# Shaping a minibinder against L-dopachrome isomerase

How does a small protein hold on to a surface crowded with charges? This site on L-dopachrome isomerase, from Protostomia, is largely helical and rich in lysines, with acidic and nonpolar residues among them. A binder must accommodate both kinds of chemistry while competing with water.

Target sequence: MPHFRLETNVSKSKVTPEILKKISAAVAKTLGKPESYVVVTIVPDQLMHWDGDDKPCGTATLMSIGSLGVEQNKKHAAVLYPLLKKELGIPDDRLYITFSDQSSSNVGYSGTTFQTILG

Starting binder, 68 residues: LTLDEAYELFIKNFESEEFLDELAEALKRTASPEEVAEFEEFLRDHKRRYFGPDEHAAEVRREKFGIN

All structures and binding outcomes here are computed predictions, not assay results. Each candidate makes replacements in the binder and is compared with the working design, the best so far.

## Pro53 to Val

Problem: Pro53, in binder helix 4, rests against target Lys74. Does valine tighten or loosen the modelled complex?

Solution: It loosens it, so proline stays. Valine still touches Lys74; its branched side chain may suit this helix less well.

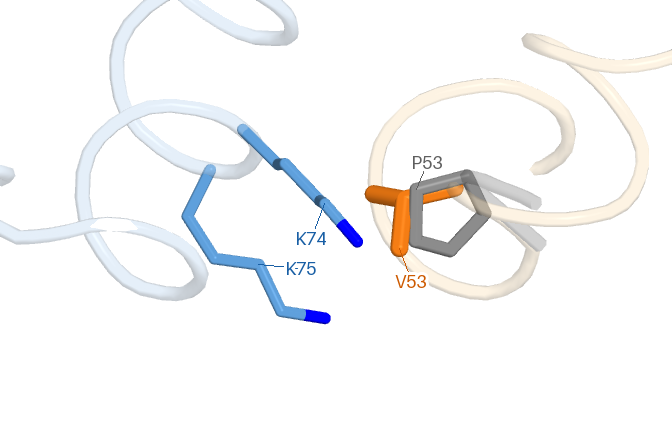
Pro53 to Val near Lys74 and Lys75, with the old side chain gray, the new one orange and target residues blue. Here and below, any dashes link polar atoms that lie close in one sampled model; the discussion ignores those that don't recur across predictions.

## Tyr7 to Trp and Phe42 to Tyr

Problem: Tyr7 meets target Lys86, while Phe42 meets Pro82 and Lys86. Would tryptophan and tyrosine, respectively, bind better or worse?

Solution: Far worse, by prediction, and both are dropped. No reliable arrangement emerges. Crowding around Lys86 is possible, but neither replacement can be singled out.

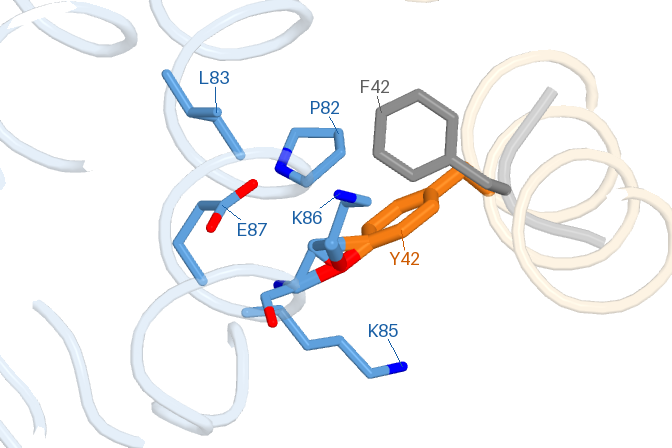
Phe42 to Tyr with target Pro82, Leu83, Lys85, Lys86 and Glu87.

## Pro53 to Ala

Problem: If alanine replaced the proline touching target Lys74, would the candidate beat the working design?

Solution: Probably not; they are predicted to be about even, and proline stays. Alanine makes no lasting contact, suggesting that touching Lys74 from here matters little.

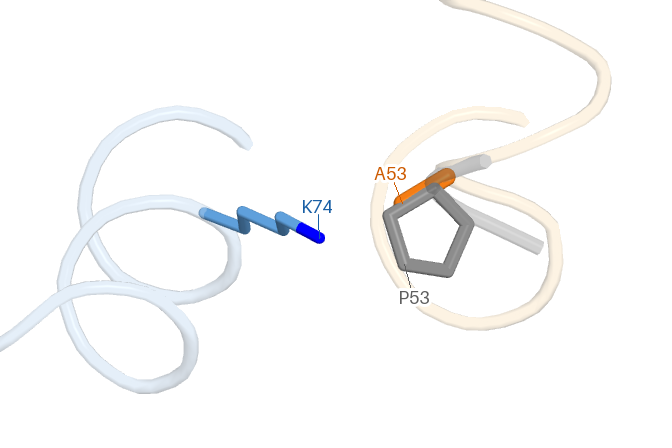
Pro53 to Ala beside target Lys74.

## Lys64 to Asp

Problem: Lys64, in binder helix 4, lies against target Asp93 and forms a salt bridge with it. Is aspartate likely to harm binding?

Solution: Yes, severely in the model, so lysine stays. The binder's placement becomes uncertain, plausibly because attraction turns into repulsion.

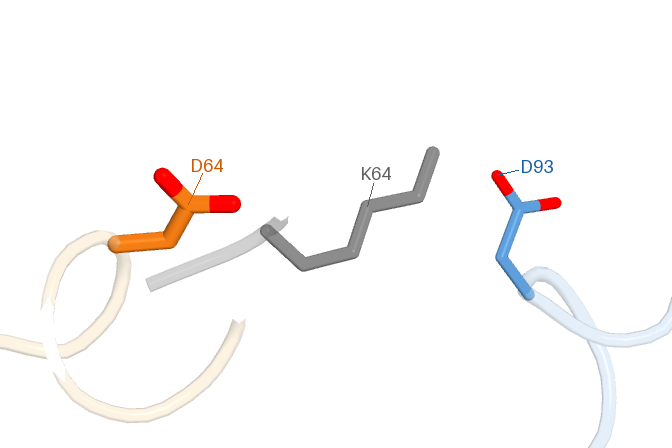
Lys64 to Asp near target Asp93, laid onto the earlier design's pose.

## Glu15 to Gly

Problem: Glu15, in a binder loop, forms a salt bridge with target Lys29. Does glycine tighten or loosen the modelled complex?

Solution: It loosens it, and glutamate remains. Glycine loses the charge pair and may also make the loop floppier.

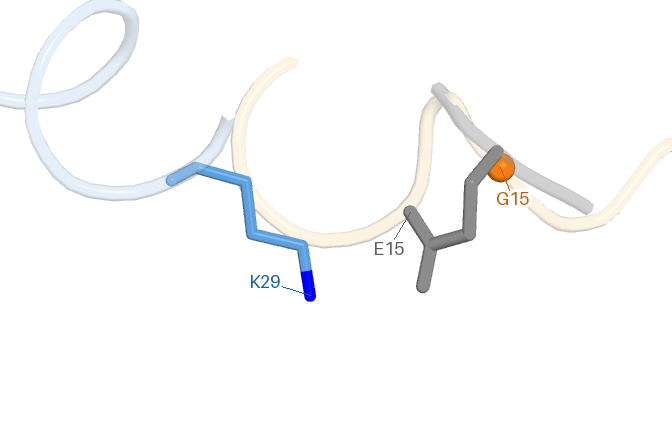
Glu15 to Gly beside target Lys29.

## Tyr7 to Phe

Problem: Tyr7, in binder helix 1, leans on target Lys86. Would phenylalanine bind better or worse?

Solution: Far worse in the prediction, with no dependable docking, so tyrosine stays. Only a hydroxyl is removed, yet no hydrogen bond from it to the target is seen; the contacts leave this unexplained.

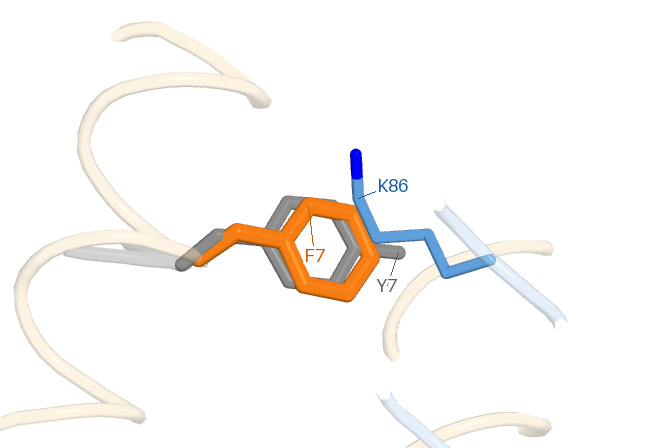
Tyr7 to Phe beside target Lys86.

## Lys12 to Ile

Problem: Lys12, in binder helix 1, makes a backbone hydrogen bond to target Lys29. Would an isoleucine candidate beat the working design?

Solution: Probably not; it is predicted to fall short and is discarded. Isoleucine only grazes Lys29, so the side chain may influence how the backbone sits.

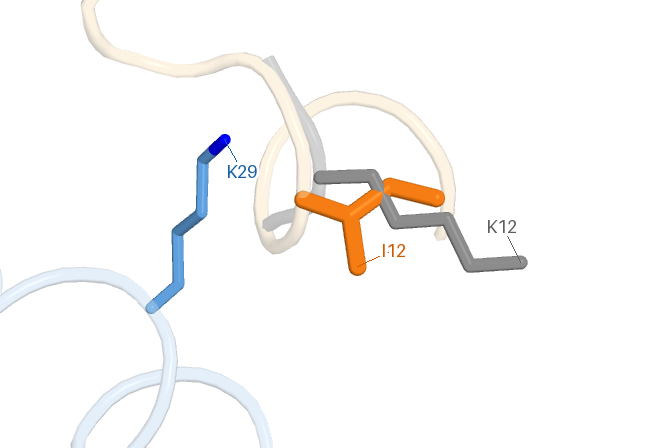
Lys12 to Ile beside target Lys29.

## Asp54 to Tyr

Problem: Asp54, in binder helix 4, forms a salt bridge with target Lys74. Is tyrosine likely to be harmful?

Solution: Yes, predicted binding falls sharply, and aspartate stays. The model finds no trustworthy fit, perhaps because a bulky neutral ring displaces a compact charge.

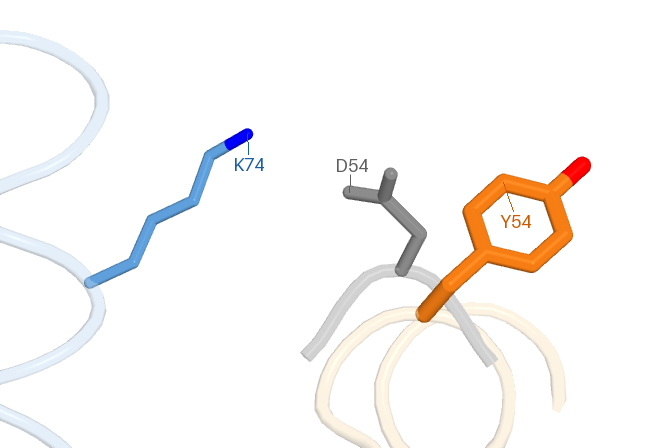
Asp54 to Tyr beside target Lys74.

## Glu15 to Arg and Asp54 to Gly

Problem: These binder acids pair with target Lys29 and Lys74, respectively. Do arginine at 15 and glycine at 54 tighten or loosen the modelled complex?

Solution: They loosen it greatly and are dropped. No convincing complex appears. Both salt bridges lose their acid, and arginine may repel Lys29, but the effects cannot be separated.

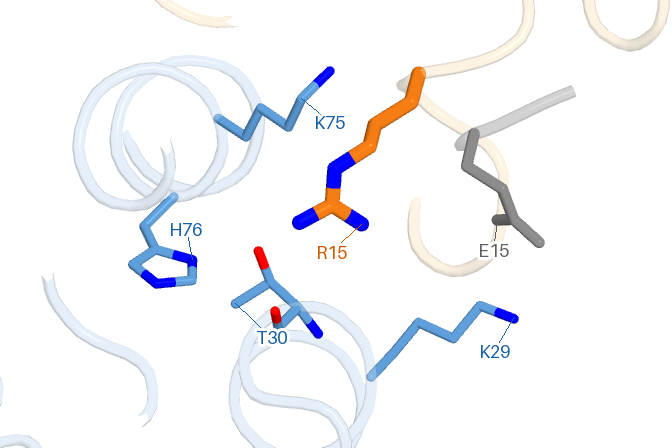
Glu15 to Arg near target Lys29, Thr30, Lys75 and His76, laid onto the earlier design's pose.

## Lys12 to Glu and Asn13 to Thr

Problem: Lys12 bonds through its backbone to target Lys29, which Asn13 just brushes. Would glutamate and threonine, respectively, bind better or worse?

Solution: Far worse, the model predicts, and neither is kept. The docking is unresolved; either replacement might disturb the end of binder helix 1.

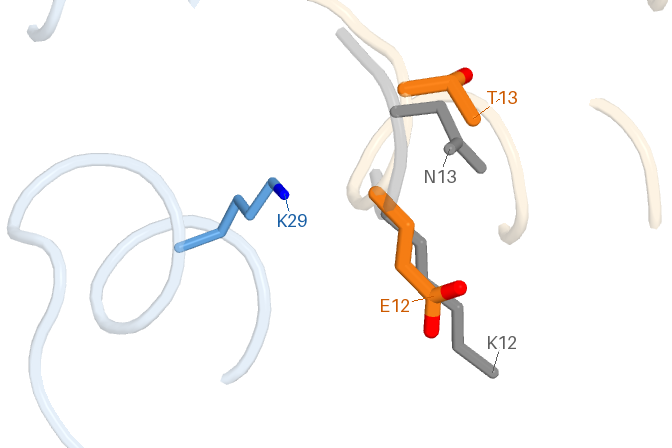
Lys12 to Glu and Asn13 to Thr near target Lys29, laid onto the earlier design's pose.

## Glu8 to Trp

Problem: Glu8, in binder helix 1, has no consistent target contact. Would a tryptophan candidate beat the working design?

Solution: Most likely yes, by a large predicted margin, and it becomes the working design. Trp8 lies across target Lys21, Lys22 and Ala25 and hydrogen-bonds to Glu18. Its broad ring probably benefits from covering alanine and the lysines' hydrocarbon stems. Binder Asp4 also gains a salt bridge with Lys22, while approaching the like-charged Glu18.

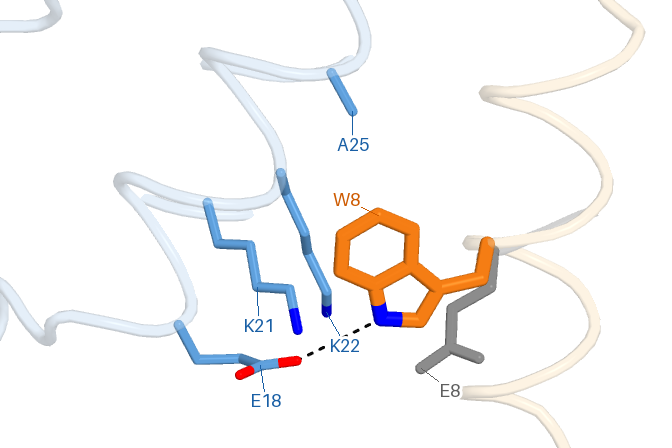
Glu8 to Trp with target Glu18, Lys21, Lys22 and Ala25.

## Ile11 to Asp and Tyr50 to Asp

Problem: Ile11 contacts target Lys22, Ala25 and Ala26; Tyr50 contacts Lys75, Ala78 and Val79. Is aspartate at both positions likely to be harmful?

Solution: Yes, very much so in the model, and both are rejected. No credible placement remains. Burying charges against nonpolar surface is probably costly, though each replacement's share is unknown.

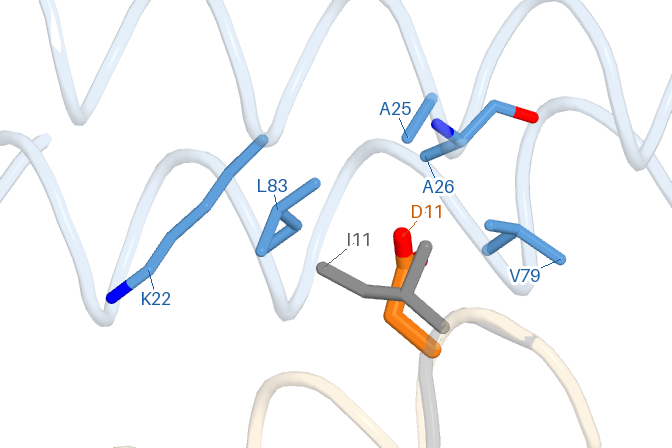
Ile11 to Asp near target Lys22, Ala25, Ala26, Val79 and Leu83, laid onto the earlier design's pose.

## Tyr7 to Arg and Asp54 to Glu

Problem: Tyr7 touches target Lys86, and Asp54 pairs with Lys74. Do arginine at 7 and glutamate at 54 tighten or loosen the modelled complex?

Solution: They loosen it greatly, leaving the pose uncertain, and are discarded. Arginine may repel Lys86, or the longer acid may fit poorly; neither is tested alone.

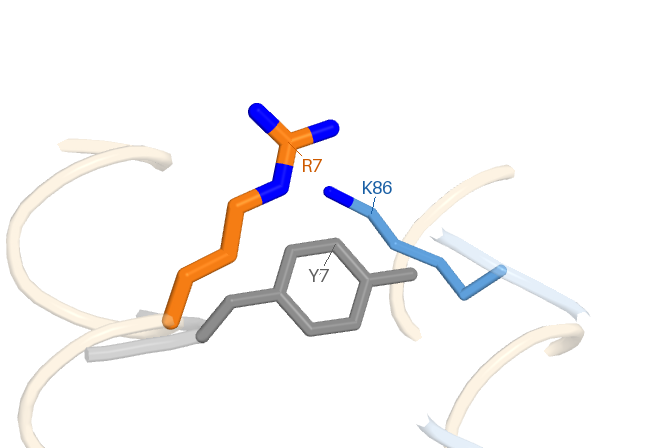
Tyr7 to Arg near target Lys86, laid onto the earlier design's pose.

## Lys12 to Glu

Problem: Lys12 makes the backbone bond to target Lys29. Would glutamate here, with Asn13 untouched, bind better or worse?

Solution: Far worse by prediction, with no settled pose, so lysine stays. Glutamate does this without Thr13. Simple attraction to Lys29 would suggest the opposite; as with isoleucine, local backbone geometry may be disturbed.

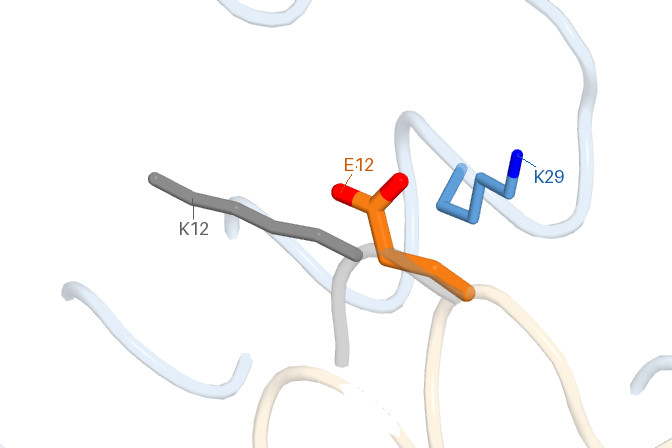
Lys12 to Glu beside target Lys29.

## Arg49 to Tyr

Problem: Arg49, in binder helix 3, touches target Ala78 and forms a salt bridge with Asp92. Would a tyrosine candidate beat the working design?

Solution: Most likely yes; predicted binding improves, and Tyr49 joins Trp8 in the working design. Tyr49 covers Ala78 and Pro82 and hydrogen-bonds to Asp92, so added packing apparently outweighs the lost charge pair. Binder Pro53 loses its contact with target Lys74.

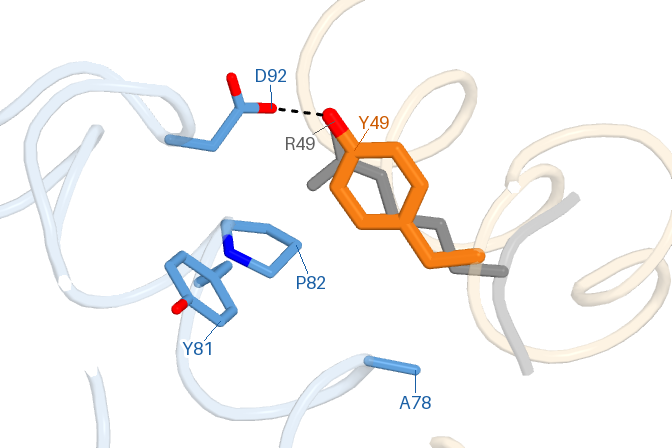
Arg49 to Tyr with target Ala78, Tyr81, Pro82 and Asp92.

## Phe10 to Trp and His46 to Phe

Problem: Phe10 has no stable target contact, and His46 hydrogen-bonds to the backbone of target Ala78. Are tryptophan at 10 and phenylalanine at 46 likely to be harmful?

Solution: No, they are predicted to help, and both enter the working design. Trp10 reaches target Val79 and Leu83, while Phe46 settles against Ala78 and Val79. Covering this nonpolar patch probably repays the lost hydrogen bond, though the credit belongs to the pair.

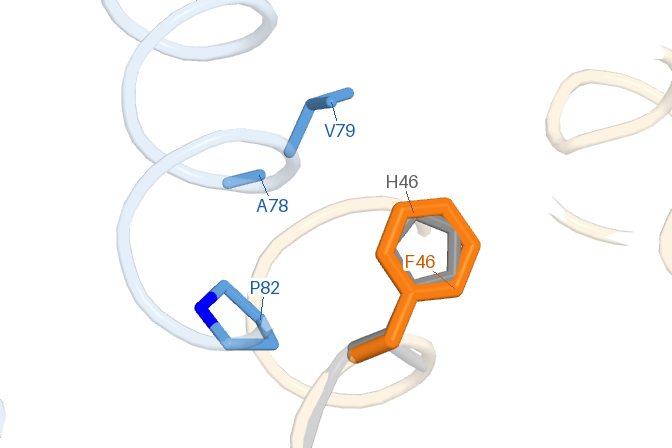
His46 to Phe with target Ala78, Val79 and Pro82.

## Phe14 to Tyr and Phe46 to Tyr

Problem: Phe14 contacts target Lys29, Thr30 and Val79; Phe46 contacts Ala78 and Val79. Do tyrosines at both positions tighten or loosen the modelled complex?

Solution: They loosen it, so the phenylalanines stay. Tyr14 trades packing against Thr30 for a hydrogen bond to its backbone, and Tyr46 adds Pro82. Despite these contacts, shielding either hydroxyl from water may cost more than it returns.

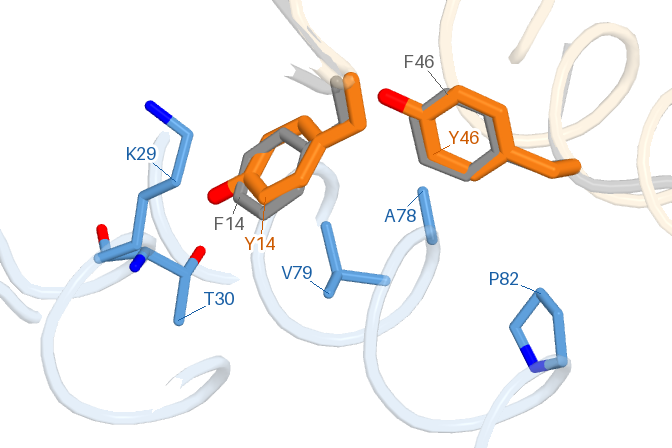
Phe14 to Tyr and Phe46 to Tyr with target Lys29, Thr30, Ala78, Val79 and Pro82.

## Phe42 to Leu

Problem: Phe42, in binder helix 3, sits against target Pro82 and Lys86. Would leucine bind better or worse?

Solution: Worse in the model, so phenylalanine stays. Leucine keeps both partners, but binder Trp10 loses target Val79. Binder Glu41 gains a salt bridge with target Lys85, while binder Asp45 nears the like-charged target Asp92. The smaller side chain may let the surrounding packing shift.

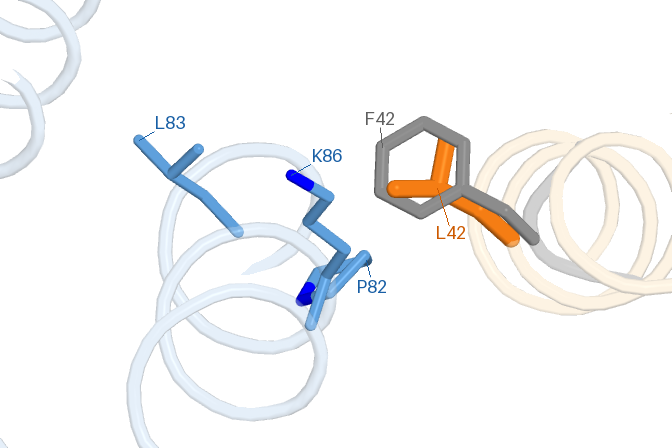
Phe42 to Leu with target Pro82, Leu83 and Lys86.

## What this target wants

The best design carries Glu8 to Trp, Phe10 to Trp, His46 to Phe and Arg49 to Tyr. It is predicted to bind far better than the starting binder, with a confidently modelled interface.

Final sequence: LTLDEAYWLWIKNFESEEFLDELAEALKRTASPEEVAEFEEFLRDFKRYYFGPDEHAAEVRREKFGIN

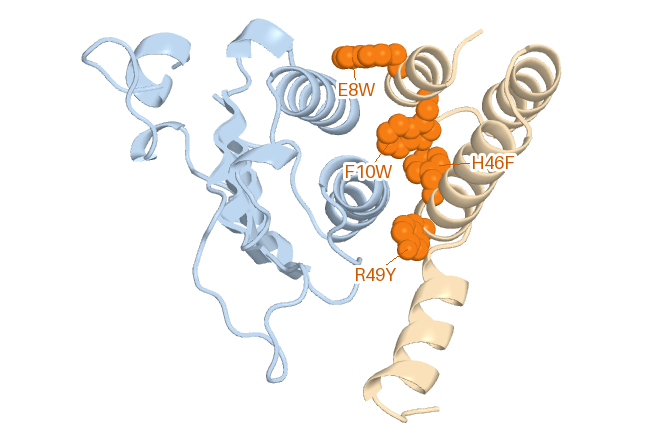
The final complex, with the target pale blue, the binder pale orange and side chains that differ from the start as orange spheres.

The predictions favor broad aromatic and nonpolar coverage. Binder Trp8 and Ile11 cover the target helix around Lys22 and Ala25. Binder Trp10, Phe14, Phe42, Phe46, Tyr49 and Tyr50 cover the target's patch of Ala78, Val79, Pro82 and Leu83, with Tyr49 also bonding to Asp92.

Around that patch, they favor complementary charges: binder Glu15 with target Lys29, and binder Lys64 with target Asp93. Binder Asp4 and Asp45 also pair with target Lys22 and Lys85. Binder Tyr7, Lys12 and Asp54 are best retained, although the Asp54 salt bridge is absent from the final model, while position 53 tolerates alanine.

The predictions discourage reversing paired charges, shrinking Phe42, placing acids at both 11 and 50, and adding hydroxyls at both 14 and 46.